Tuning a nanobody against an arabinose-binding domain

The starting design is a 125-residue nanobody that sits on its target, the arabinose-binding domain of an alpha-L-arabinofuranosidase B protein, using all three CDR loops.

Target sequence: MPGLADSSGVSFRSVNYPTRYLRHYDYQLRLDANDGTSAFAGDATFYRTAGLADASWASFRSYNNPTRYLRHSNYVLRIDPISTATDQQDATFQVGH

Starting nanobody: QVQLVESGGGSVQAGGSLRLSCAASGTTDLIAVYGWFRQAPGKEREGVAALSVSDGRTYYADSVKGRFTVSLDNAKNTVYLQMNSLKPEDTALYYCAAAFFQALGWSRPSNYSYWGQGTQVTVSA

In silico complex, binder last:
């Protein structure tokens, strides 16, 4: 789905709950209803890049926190700076959107 | 959010079969990968099988290859683990898990954000 804050980016919307998007909040991802604000749109927009650990996969850089990438950390989906090889693996995802 | 509820556990003799079910509810359309994990007493949780929703690709631990099959019924939002030729070492609490993003390392539990409560499988010699 085109990004709410930038159509060249992506946003992740639930079809089952069509007002709900993945957005960062205090650096953790939540599935929240779109409140129509530009702040929400920025929190819910990411840029798809080549995967940091495997270029045939994908990584997702935050629109409004551009030094941070979507990643798994200890069972939680977050946005964080990526530096180590382990961090790169945690931020690299199979392409689906 | 996503809720996962496992069922189908029980006791069976070695060589037997069981089919575990995991019913998913909530924002299930965002799920990219389902995983099955197990934990025996005193051991760490280990990956058993996983299924990628986008392409149906499956992954298995070497210890269960050829005996276990993971499958998904998208219409019911239910993932299954068919367990054949069961052995006493398969005895464990089995968990269903899900994530919105399929990371490298299908068998790492920390790559899954949603977990069921587990269903017990006991295999008698």
């Amino acid at each position: 789905m085109p990004g709410l804050a930038d159509s060249s980016g992506v946003s992740f919307r639930s079809v089952n709950y069509p007002t709900r998007y993945l957005r960062h909040y205090d650096y953790q991802l939540r599935l929240d209803a779109n409140d129509g604000t530009s702040a929400f749109a920025g929190d819910a927009t990411f840029y798809r890049t080549a995967g940091l650990a495997d270029a045939s996969w994908a990584s997702f850089r935050s629109y409004n926190n551009p030094t941070r990438y979507l990643r798994h950390s200890n069972y939680v989906l977050r946005i964080d700076p990526i530096s180590t090889a382990t961090d790169q693996q945690d931020a690299t995802f199979q392409v689906g959107h | 959010q996503v809720q996962l509820v496992e069922s189908g556990g029980g006791s069976v003799q070695a060589g037997g079969s069981l089919r575990l079910s995991c019913a998913a509810s909530g924002t299930t359309d965002l799920i990219a990968v389902y995983g099955w994990f197990r934990q025996a007493p005193g051991k760490e949780r280990e990956g058993v099988a996983a299924l990628s929703v986008s392409d149906g690709r499956t992954y298995y631990a070497d210890s269960v290859k050829g005996r276990f099959t993971v499958s998904l019924d998208n219409a019911k939002n239910t993932v299954y683990l068919q367990m054949n030729s069961l052995k006493p070492e398969d005895t464990a609490l089995y968990y269903c898990a899900a994530a919105f993003f399929q990371a490298l390392g299908w068998s790492r539990p920390s790559n899954y954000s949603y977990w069921g409560q587990g269903t017990q499988v006991t295999v008698s010699a």

Residues are numbered sequentially along each chain, not by an antibody scheme. CDR1 lies against target residues Ser14 to Tyr17 and Leu31, while CDR2 hydrogen-bonds to the target's Gln94. The long CDR3 covers a hydrophobic patch around target Leu70, Leu77 and Phe93, pairs with the backbone of target Thr92, Gln94 and Tyr75, and forms a salt bridge from its Arg108 to target Asp90.

All structures and outcomes here come from a prediction model and its scoring of the interface, not from experiment. Each trial edits the template, meaning the best nanobody so far, and is compared with it.

Trial 1 changes Leu30 to Met in CDR1 and Asn111 to Gln in CDR3. Leu30 rests on target Ser14 and Leu31, and Asn111 lies against target His72, hydrogen-bonding through its backbone. Predicted affinity rises, and both edits enter the template. Met30 also reaches target Leu22, and Gln111 adds a hydrogen bond to target Asp90. Each longer side chain probably spans a gap, though their contributions cannot be separated.

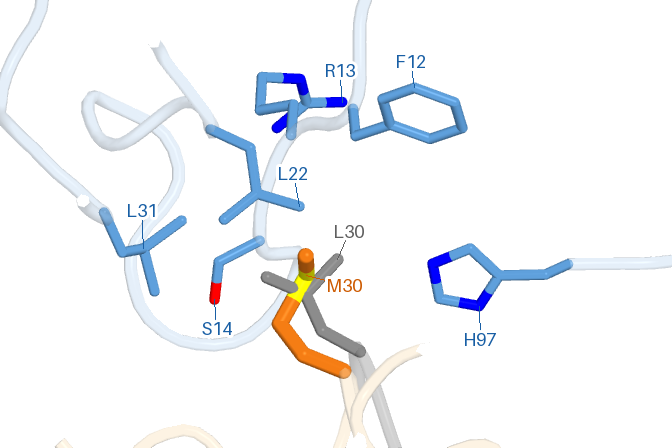
Leu30 to Met near target Ser14, Leu22 and Leu31, with the old side chain gray, the new one orange and target residues blue. Throughout, dashed lines are the polar contacts of just the one model drawn; some don't hold up in repeat predictions, and the text doesn't count them.

Trial 2 changes Asp29 to Glu and Phe101 to Tyr. Asp29 hydrogen-bonds along target Ser14 to Asn16, and Phe101 sits among target Phe12, Leu22, Leu70, Leu77 and Phe93. The pair is computed to be strongly unfavorable. The model finds no reliable placement for the nanobody, so any explanation is tentative: glutamate may overshoot its partners, or the tyrosine hydroxyl may fit poorly among hydrophobic groups.

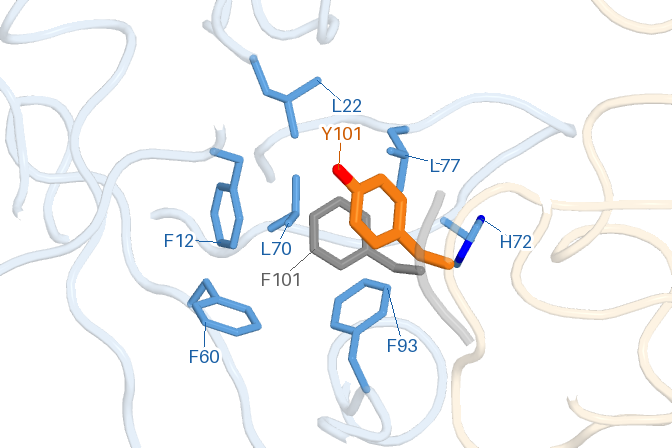
Phe101 to Tyr, with target Phe12, Leu70, Leu77 and Phe93.

Trial 3 changes Phe101, in that same patch, to Leu, and Gln102 to Phe. Gln102 lies against target Gln94 and pairs with its backbone. By the model, this design is more likely to bind, and it becomes the template. Leu101 keeps target Leu70, Leu77 and Phe93 but gives up Phe12, Leu22 and His97, while Phe102 preserves the Gln94 contacts. The contacts alone do not explain the gain, though leucine may fit with less crowding.

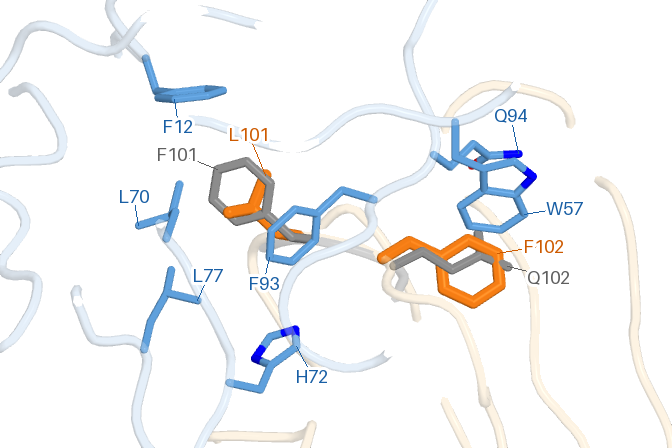
Phe101 to Leu and Gln102 to Phe, with target Leu70, Leu77, Phe93 and Gln94.

Trial 4 changes Ala103 to Arg and Leu104 to Val. Ala103 tucks against target Asp90 and Phe93. Leu104 touches target Ala53, Trp57, Gln89 and Thr92, and pairs with the Thr92 backbone. Predicted affinity falls sharply, and the binding pose becomes uncertain. Arginine may be too large for the alanine's space, and valine too short to replace leucine.

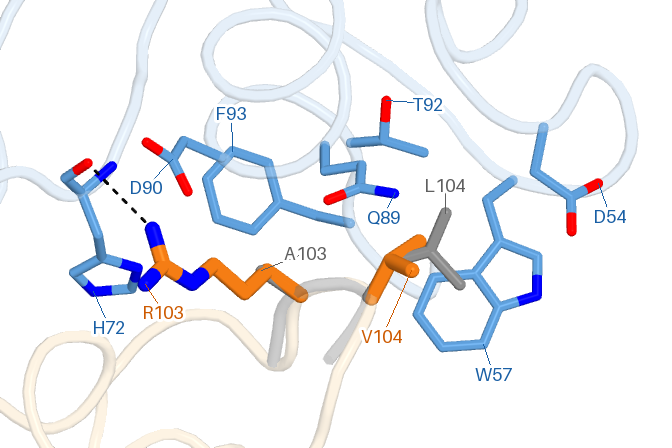
Ala103 to Arg and Leu104 to Val, with target Trp57, Asp90, Thr92 and Phe93.

Trial 5 changes Asp55, which hydrogen-bonds to target Gln94, to Gly, and Ala103, beside target Asp90 and Phe93, to Pro. The result is far inferior by the score. Gly55 makes no lasting contact, Pro103 only grazes the target, and the nanobody's Ser52 and Ser54 also lose their bonds to Gln94. Glycine may loosen CDR2, while proline may distort the CDR3 backbone.

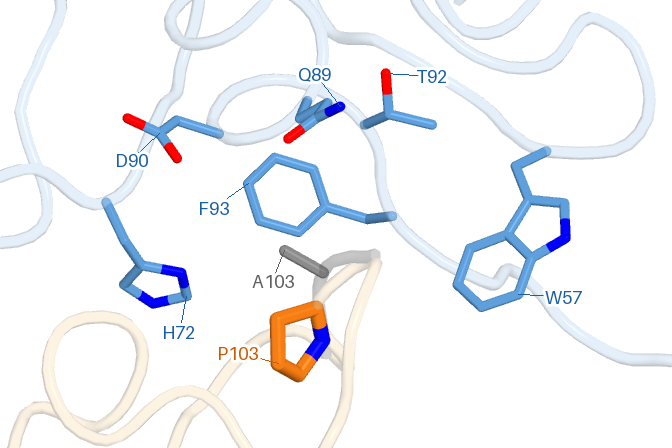
Ala103 to Pro, with target Trp57, His72, Thr92 and Phe93.

Trial 6 changes Leu101 to Tyr and Phe102 to Ile. The leucine occupies the hydrophobic patch, and the phenylalanine lies on target Gln94. The model rates this variant much less likely to bind and cannot place it with confidence. Both designs with Tyr101 share that problem, which suggests the patch dislikes a hydroxyl-bearing ring, although each carries another edit.

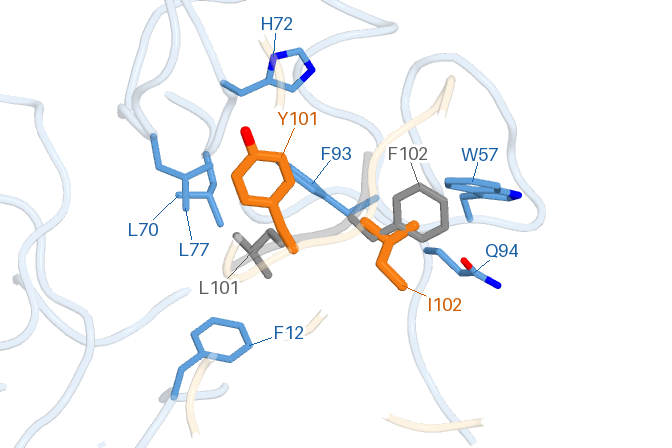
Leu101 to Tyr and Phe102 to Ile, with target Leu70, Leu77, Phe93 and Gln94.

Trial 7 changes Ser54 to Asn and Phe102 to Tyr. Both original residues meet target Gln94, the serine through a hydrogen bond. The edits are computed to be unfavorable. Tyr102 retains its backbone pairing and adds contact with target Trp57, but Asn54 merely brushes the surface. The lost serine bond is one possible cost.

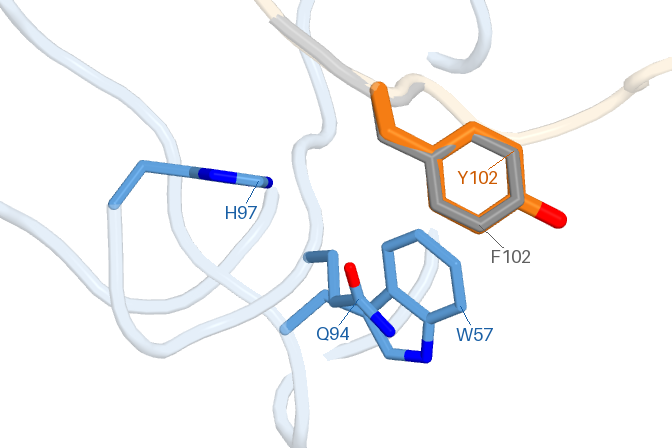
Phe102 to Tyr, with target Trp57, Gln94 and His97.

Trial 8 changes Leu104 to Arg and Gln111 to Tyr. Leu104 nestles by target Trp57 and Thr92, and Gln111 links target His72 and Asp90. Predicted affinity falls. Tyr111 keeps both partners, and Arg104 gains a salt bridge to target Asp54, but the backbone pairing with Thr92 and much of the leucine's packing disappear. An exposed salt bridge may be poor compensation for these.

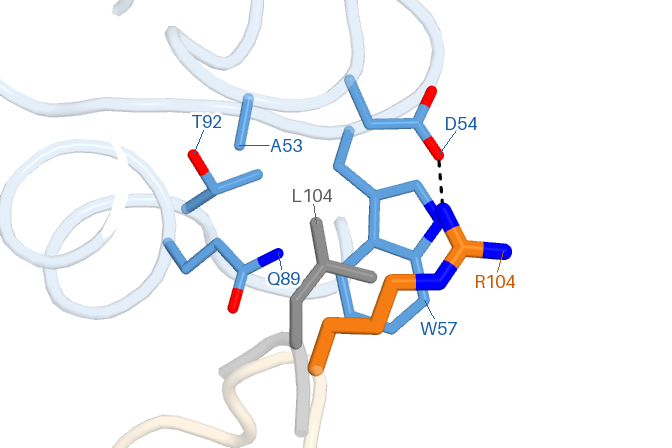
Leu104 to Arg, with target Asp54, Trp57 and Thr92.

Trial 9 changes Ser52, a hydrogen-bond partner of target Gln94, to Asn, and Gln111, by target His72 and Asp90, to Tyr. By the score, the design is markedly inferior. Both new residues keep those contacts, yet the nanobody's Ser54 loses its bond to Gln94 and its Leu101 loses a backbone bond to His72. The larger side chains may nudge the loops out of position.

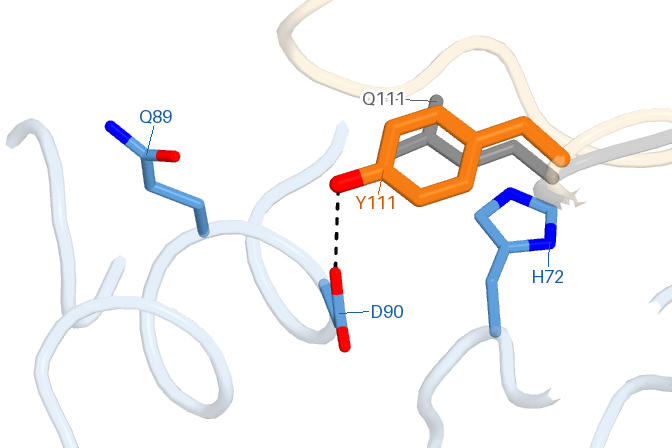
Gln111 to Tyr, with target His72, Gln89 and Asp90.

Trial 10 changes Met30 to Leu and Gln111 to Asn, restoring the starting residues. Met30 touches target Ser14, Leu22 and Leu31, and Gln111 reaches target Asp90. The reversal is computed to be very unfavorable. The Leu22 contact and the Asp90 hydrogen bond both vanish, supporting the idea that reach matters at one or both positions.

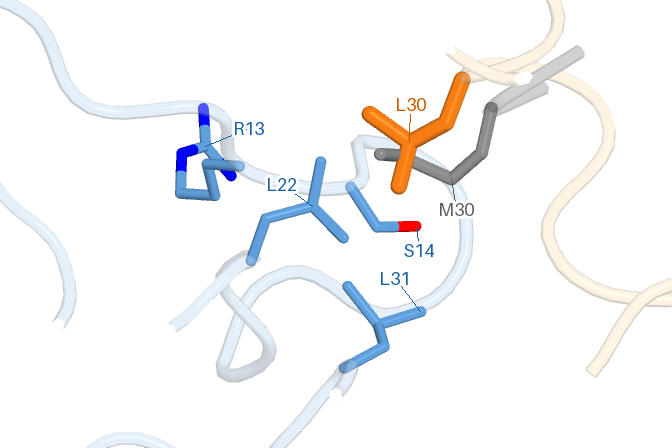
Met30 to Leu, with target Ser14, Leu22 and Leu31.

Trial 11 changes Phe102, on target Gln94, to Leu, and Pro109, which only skims target Tyr75, to Leu. Predicted affinity is essentially unchanged, so the template stays. Leu102 keeps the Gln94 contacts and Leu109 settles against Tyr75, while the nanobody's Ser54 and Leu101 lose hydrogen bonds. Position 102 seems not to require a ring, unless a gain at 109 masks its loss.

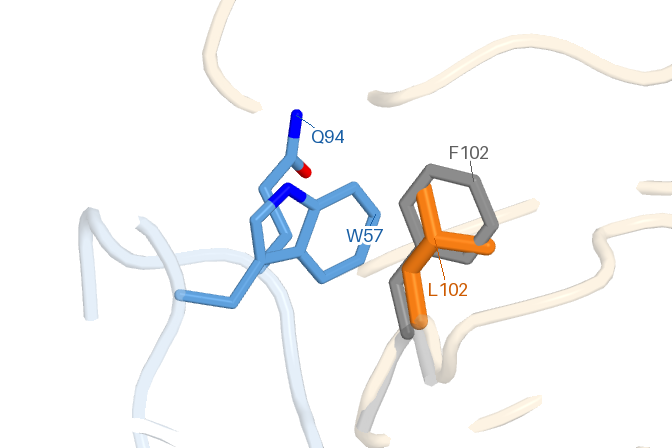
Phe102 to Leu, with target Trp57 and Gln94.

Trial 12 changes Ser52 to Lys and Ser113 to Thr. Ser52 hydrogen-bonds to target Gln94, and Ser113 to the backbone of target Tyr75. This nanobody is less likely to bind, by the model. Both replacements keep those bonds, but the nanobody's Ser54 and Asp55 lose theirs to Gln94. The long lysine may be displacing its neighbors.

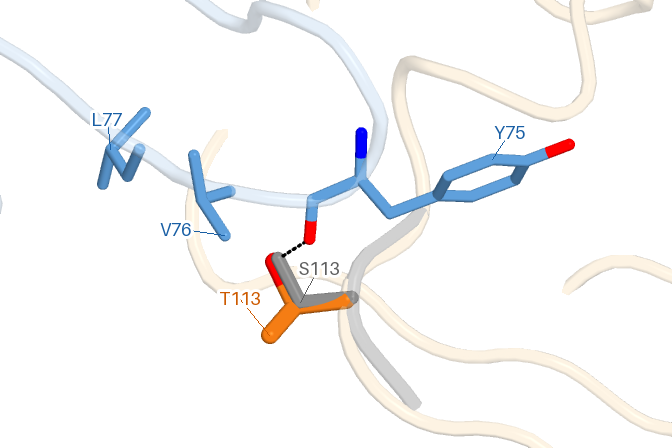
Ser113 to Thr, with target Tyr75, Val76 and Leu77.

Trial 13 changes Met30, which reaches target Leu22, to Leu, and Phe102, lying on target Gln94, to Arg. Predicted affinity drops steeply. Arg102 keeps the backbone pairing and touches target Trp57 but finds no salt bridge, and Leu30 again falls short of Leu22. An unpaired charge and reduced packing could both contribute.

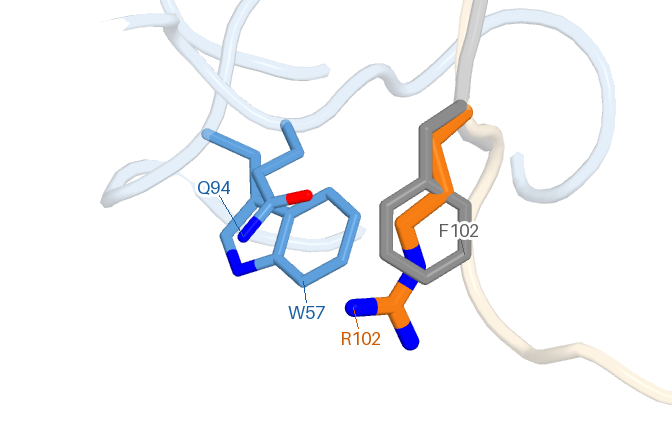
Phe102 to Arg, with target Trp57 and Gln94.

Trial 14 changes Leu104 to Phe and Ser113 to Leu. The original residues hydrogen-bond to the target backbone, Leu104 at Thr92 and Ser113 at Tyr75. The combination is computed to be highly unfavorable. Phe104 contacts target Asp54, Trp57 and Thr92, and Leu113 contacts target Val76 and Leu77, but both bonds are gone. The added bulk probably keeps CDR3 from seating closely.

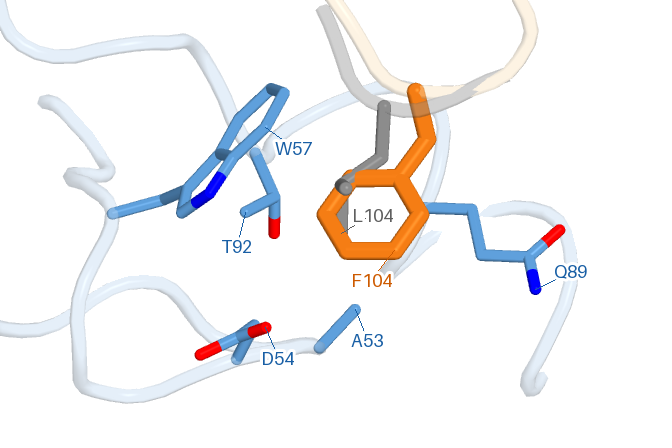
Leu104 to Phe, with target Asp54, Trp57 and Thr92.

Trial 15 changes Ser110 to Trp and Tyr112 to Val. Ser110 pairs with the backbone of target Tyr75, which Tyr112 touches only lightly. The score marks this design as far inferior. Trp110 keeps the pairing and adds a hydrogen bond to target Asp90, and Val112 stays peripheral, but the nanobody's Ser113 loses its bond to Tyr75. The edits may disturb the loop's shape, though the contacts hardly explain so large a loss.

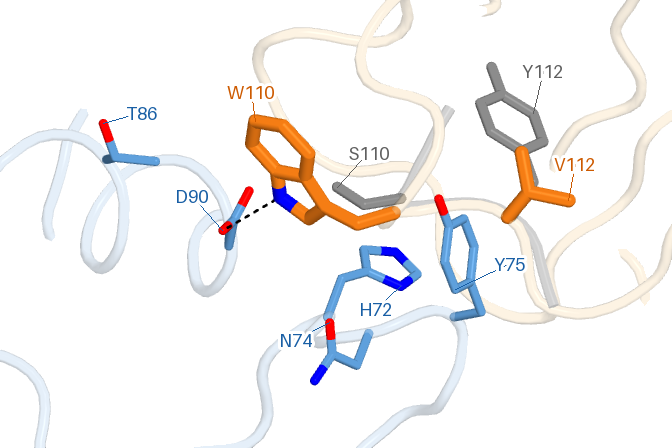
Ser110 to Trp and Tyr112 to Val, with target His72, Tyr75 and Asp90.

Trial 16 changes Met30, against target Ser14, Leu22 and Leu31, to Leu, and Ser110, paired with target Tyr75, to Gly. Predicted affinity declines. Gly110 preserves the backbone pairing, while Leu30 lacks the Leu22 contact. Every return to Leu30 has lost ground, which points toward methionine, although glycine's flexibility may also cost something here.

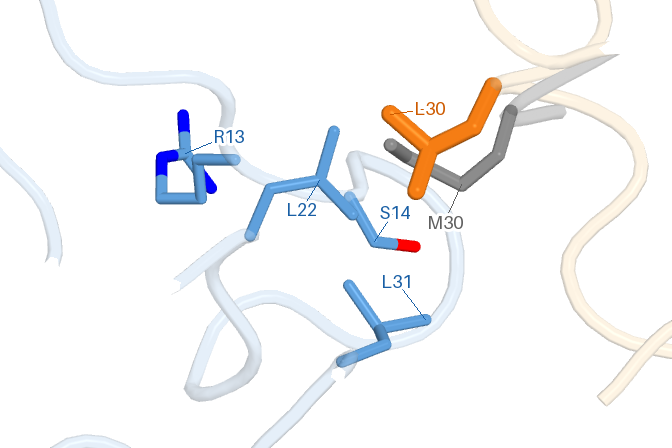
Met30 to Leu, with target Arg13, Ser14, Leu22 and Leu31.

Trial 17 changes Thr27 to Val and Ala103 to Asn. Thr27 rests on target Tyr17 and Leu31, and Ala103 on target Asp90 and Phe93. The variant is inferior by the score. Val27 keeps the same partners, and Asn103 hydrogen-bonds to target His72 and the backbone of target Gln89, Asp90 and Thr92. However, the nanobody's Leu101 loses its His72 bond. The new bonds may not repay the cost of crowding a polar group into this space.

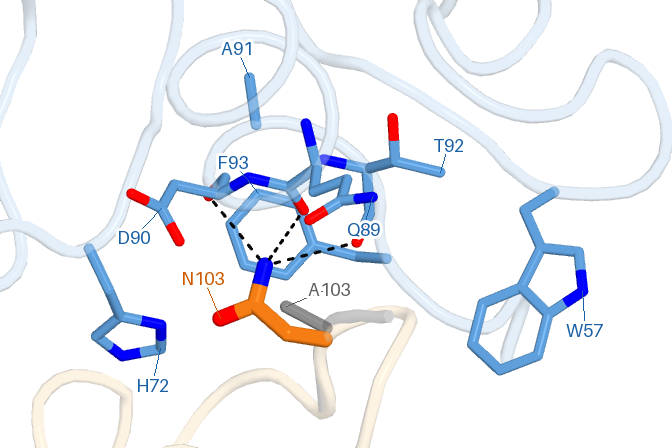
Ala103 to Asn, with target His72, Gln89, Asp90, Thr92 and Phe93.

Trial 18 changes Phe102, on target Gln94, to Leu, and Gln111, bonded to target Asp90, to Asn. By the model, binding becomes much less likely. Leu102 keeps its contacts, but Asn111 no longer reaches Asp90. Since Leu102 was tolerated in trial 11, the shorter side chain at 111 is the likelier cause, though that trial also carried Leu109.

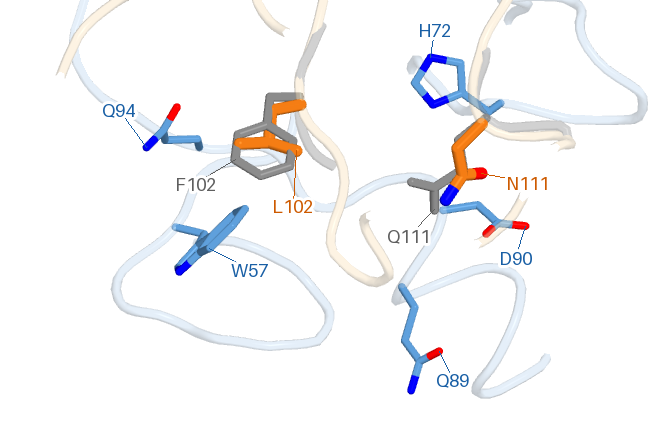
Phe102 to Leu and Gln111 to Asn, with target His72, Asp90 and Gln94.

The best design overall is the template from trial 3, carrying Leu30 to Met, Phe101 to Leu, Gln102 to Phe and Asn111 to Gln. Its modelled interface is confident, and its predicted affinity is far above that of the start.

Final nanobody: QVQLVESGGGSVQAGGSLRLSCAASGTTDMIAVYGWFRQAPGKEREGVAALSVSDGRTYYADSVKGRFTVSLDNAKNTVYLQMNSLKPEDTALYYCAAAFLFALGWSRPSQYSYWGQGTQVTVSA

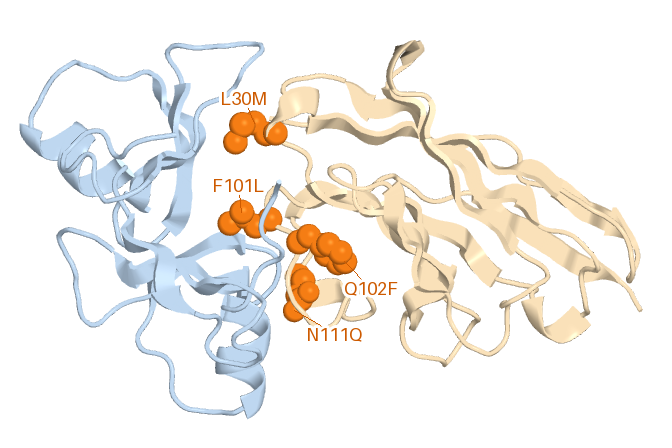
The final complex, with the target pale blue, the nanobody pale orange and the side chains that differ from the start as orange spheres.

Because the edits came in pairs, the preferences at single positions remain inferences. The predictions favor a CDR3 that lies close along the target, with backbone hydrogen bonds to its His72, Tyr75, Thr92 and Gln94. On the nanobody, they favor leucine at 101 for the hydrophobic patch, a nonpolar phenylalanine or perhaps leucine at 102, a small alanine at 103, and leucine at 104 beside target Trp57. Gln111 supplies the reach to target Asp90, which also pairs with the nanobody's Arg108, and serines suit positions 110 and 113 by target Tyr75.

In the other loops, the predictions favor Met30 reaching target Leu22, Asp29 along target Ser14 to Asn16, and the short polar Ser52, Ser54 and Asp55 around target Gln94. They argue against tyrosine at 101, larger residues at 52, 103, 104 or 113, and a return to the shorter residues at 30 and 111. Above all, they discourage trading an existing backbone hydrogen bond for a new side-chain contact.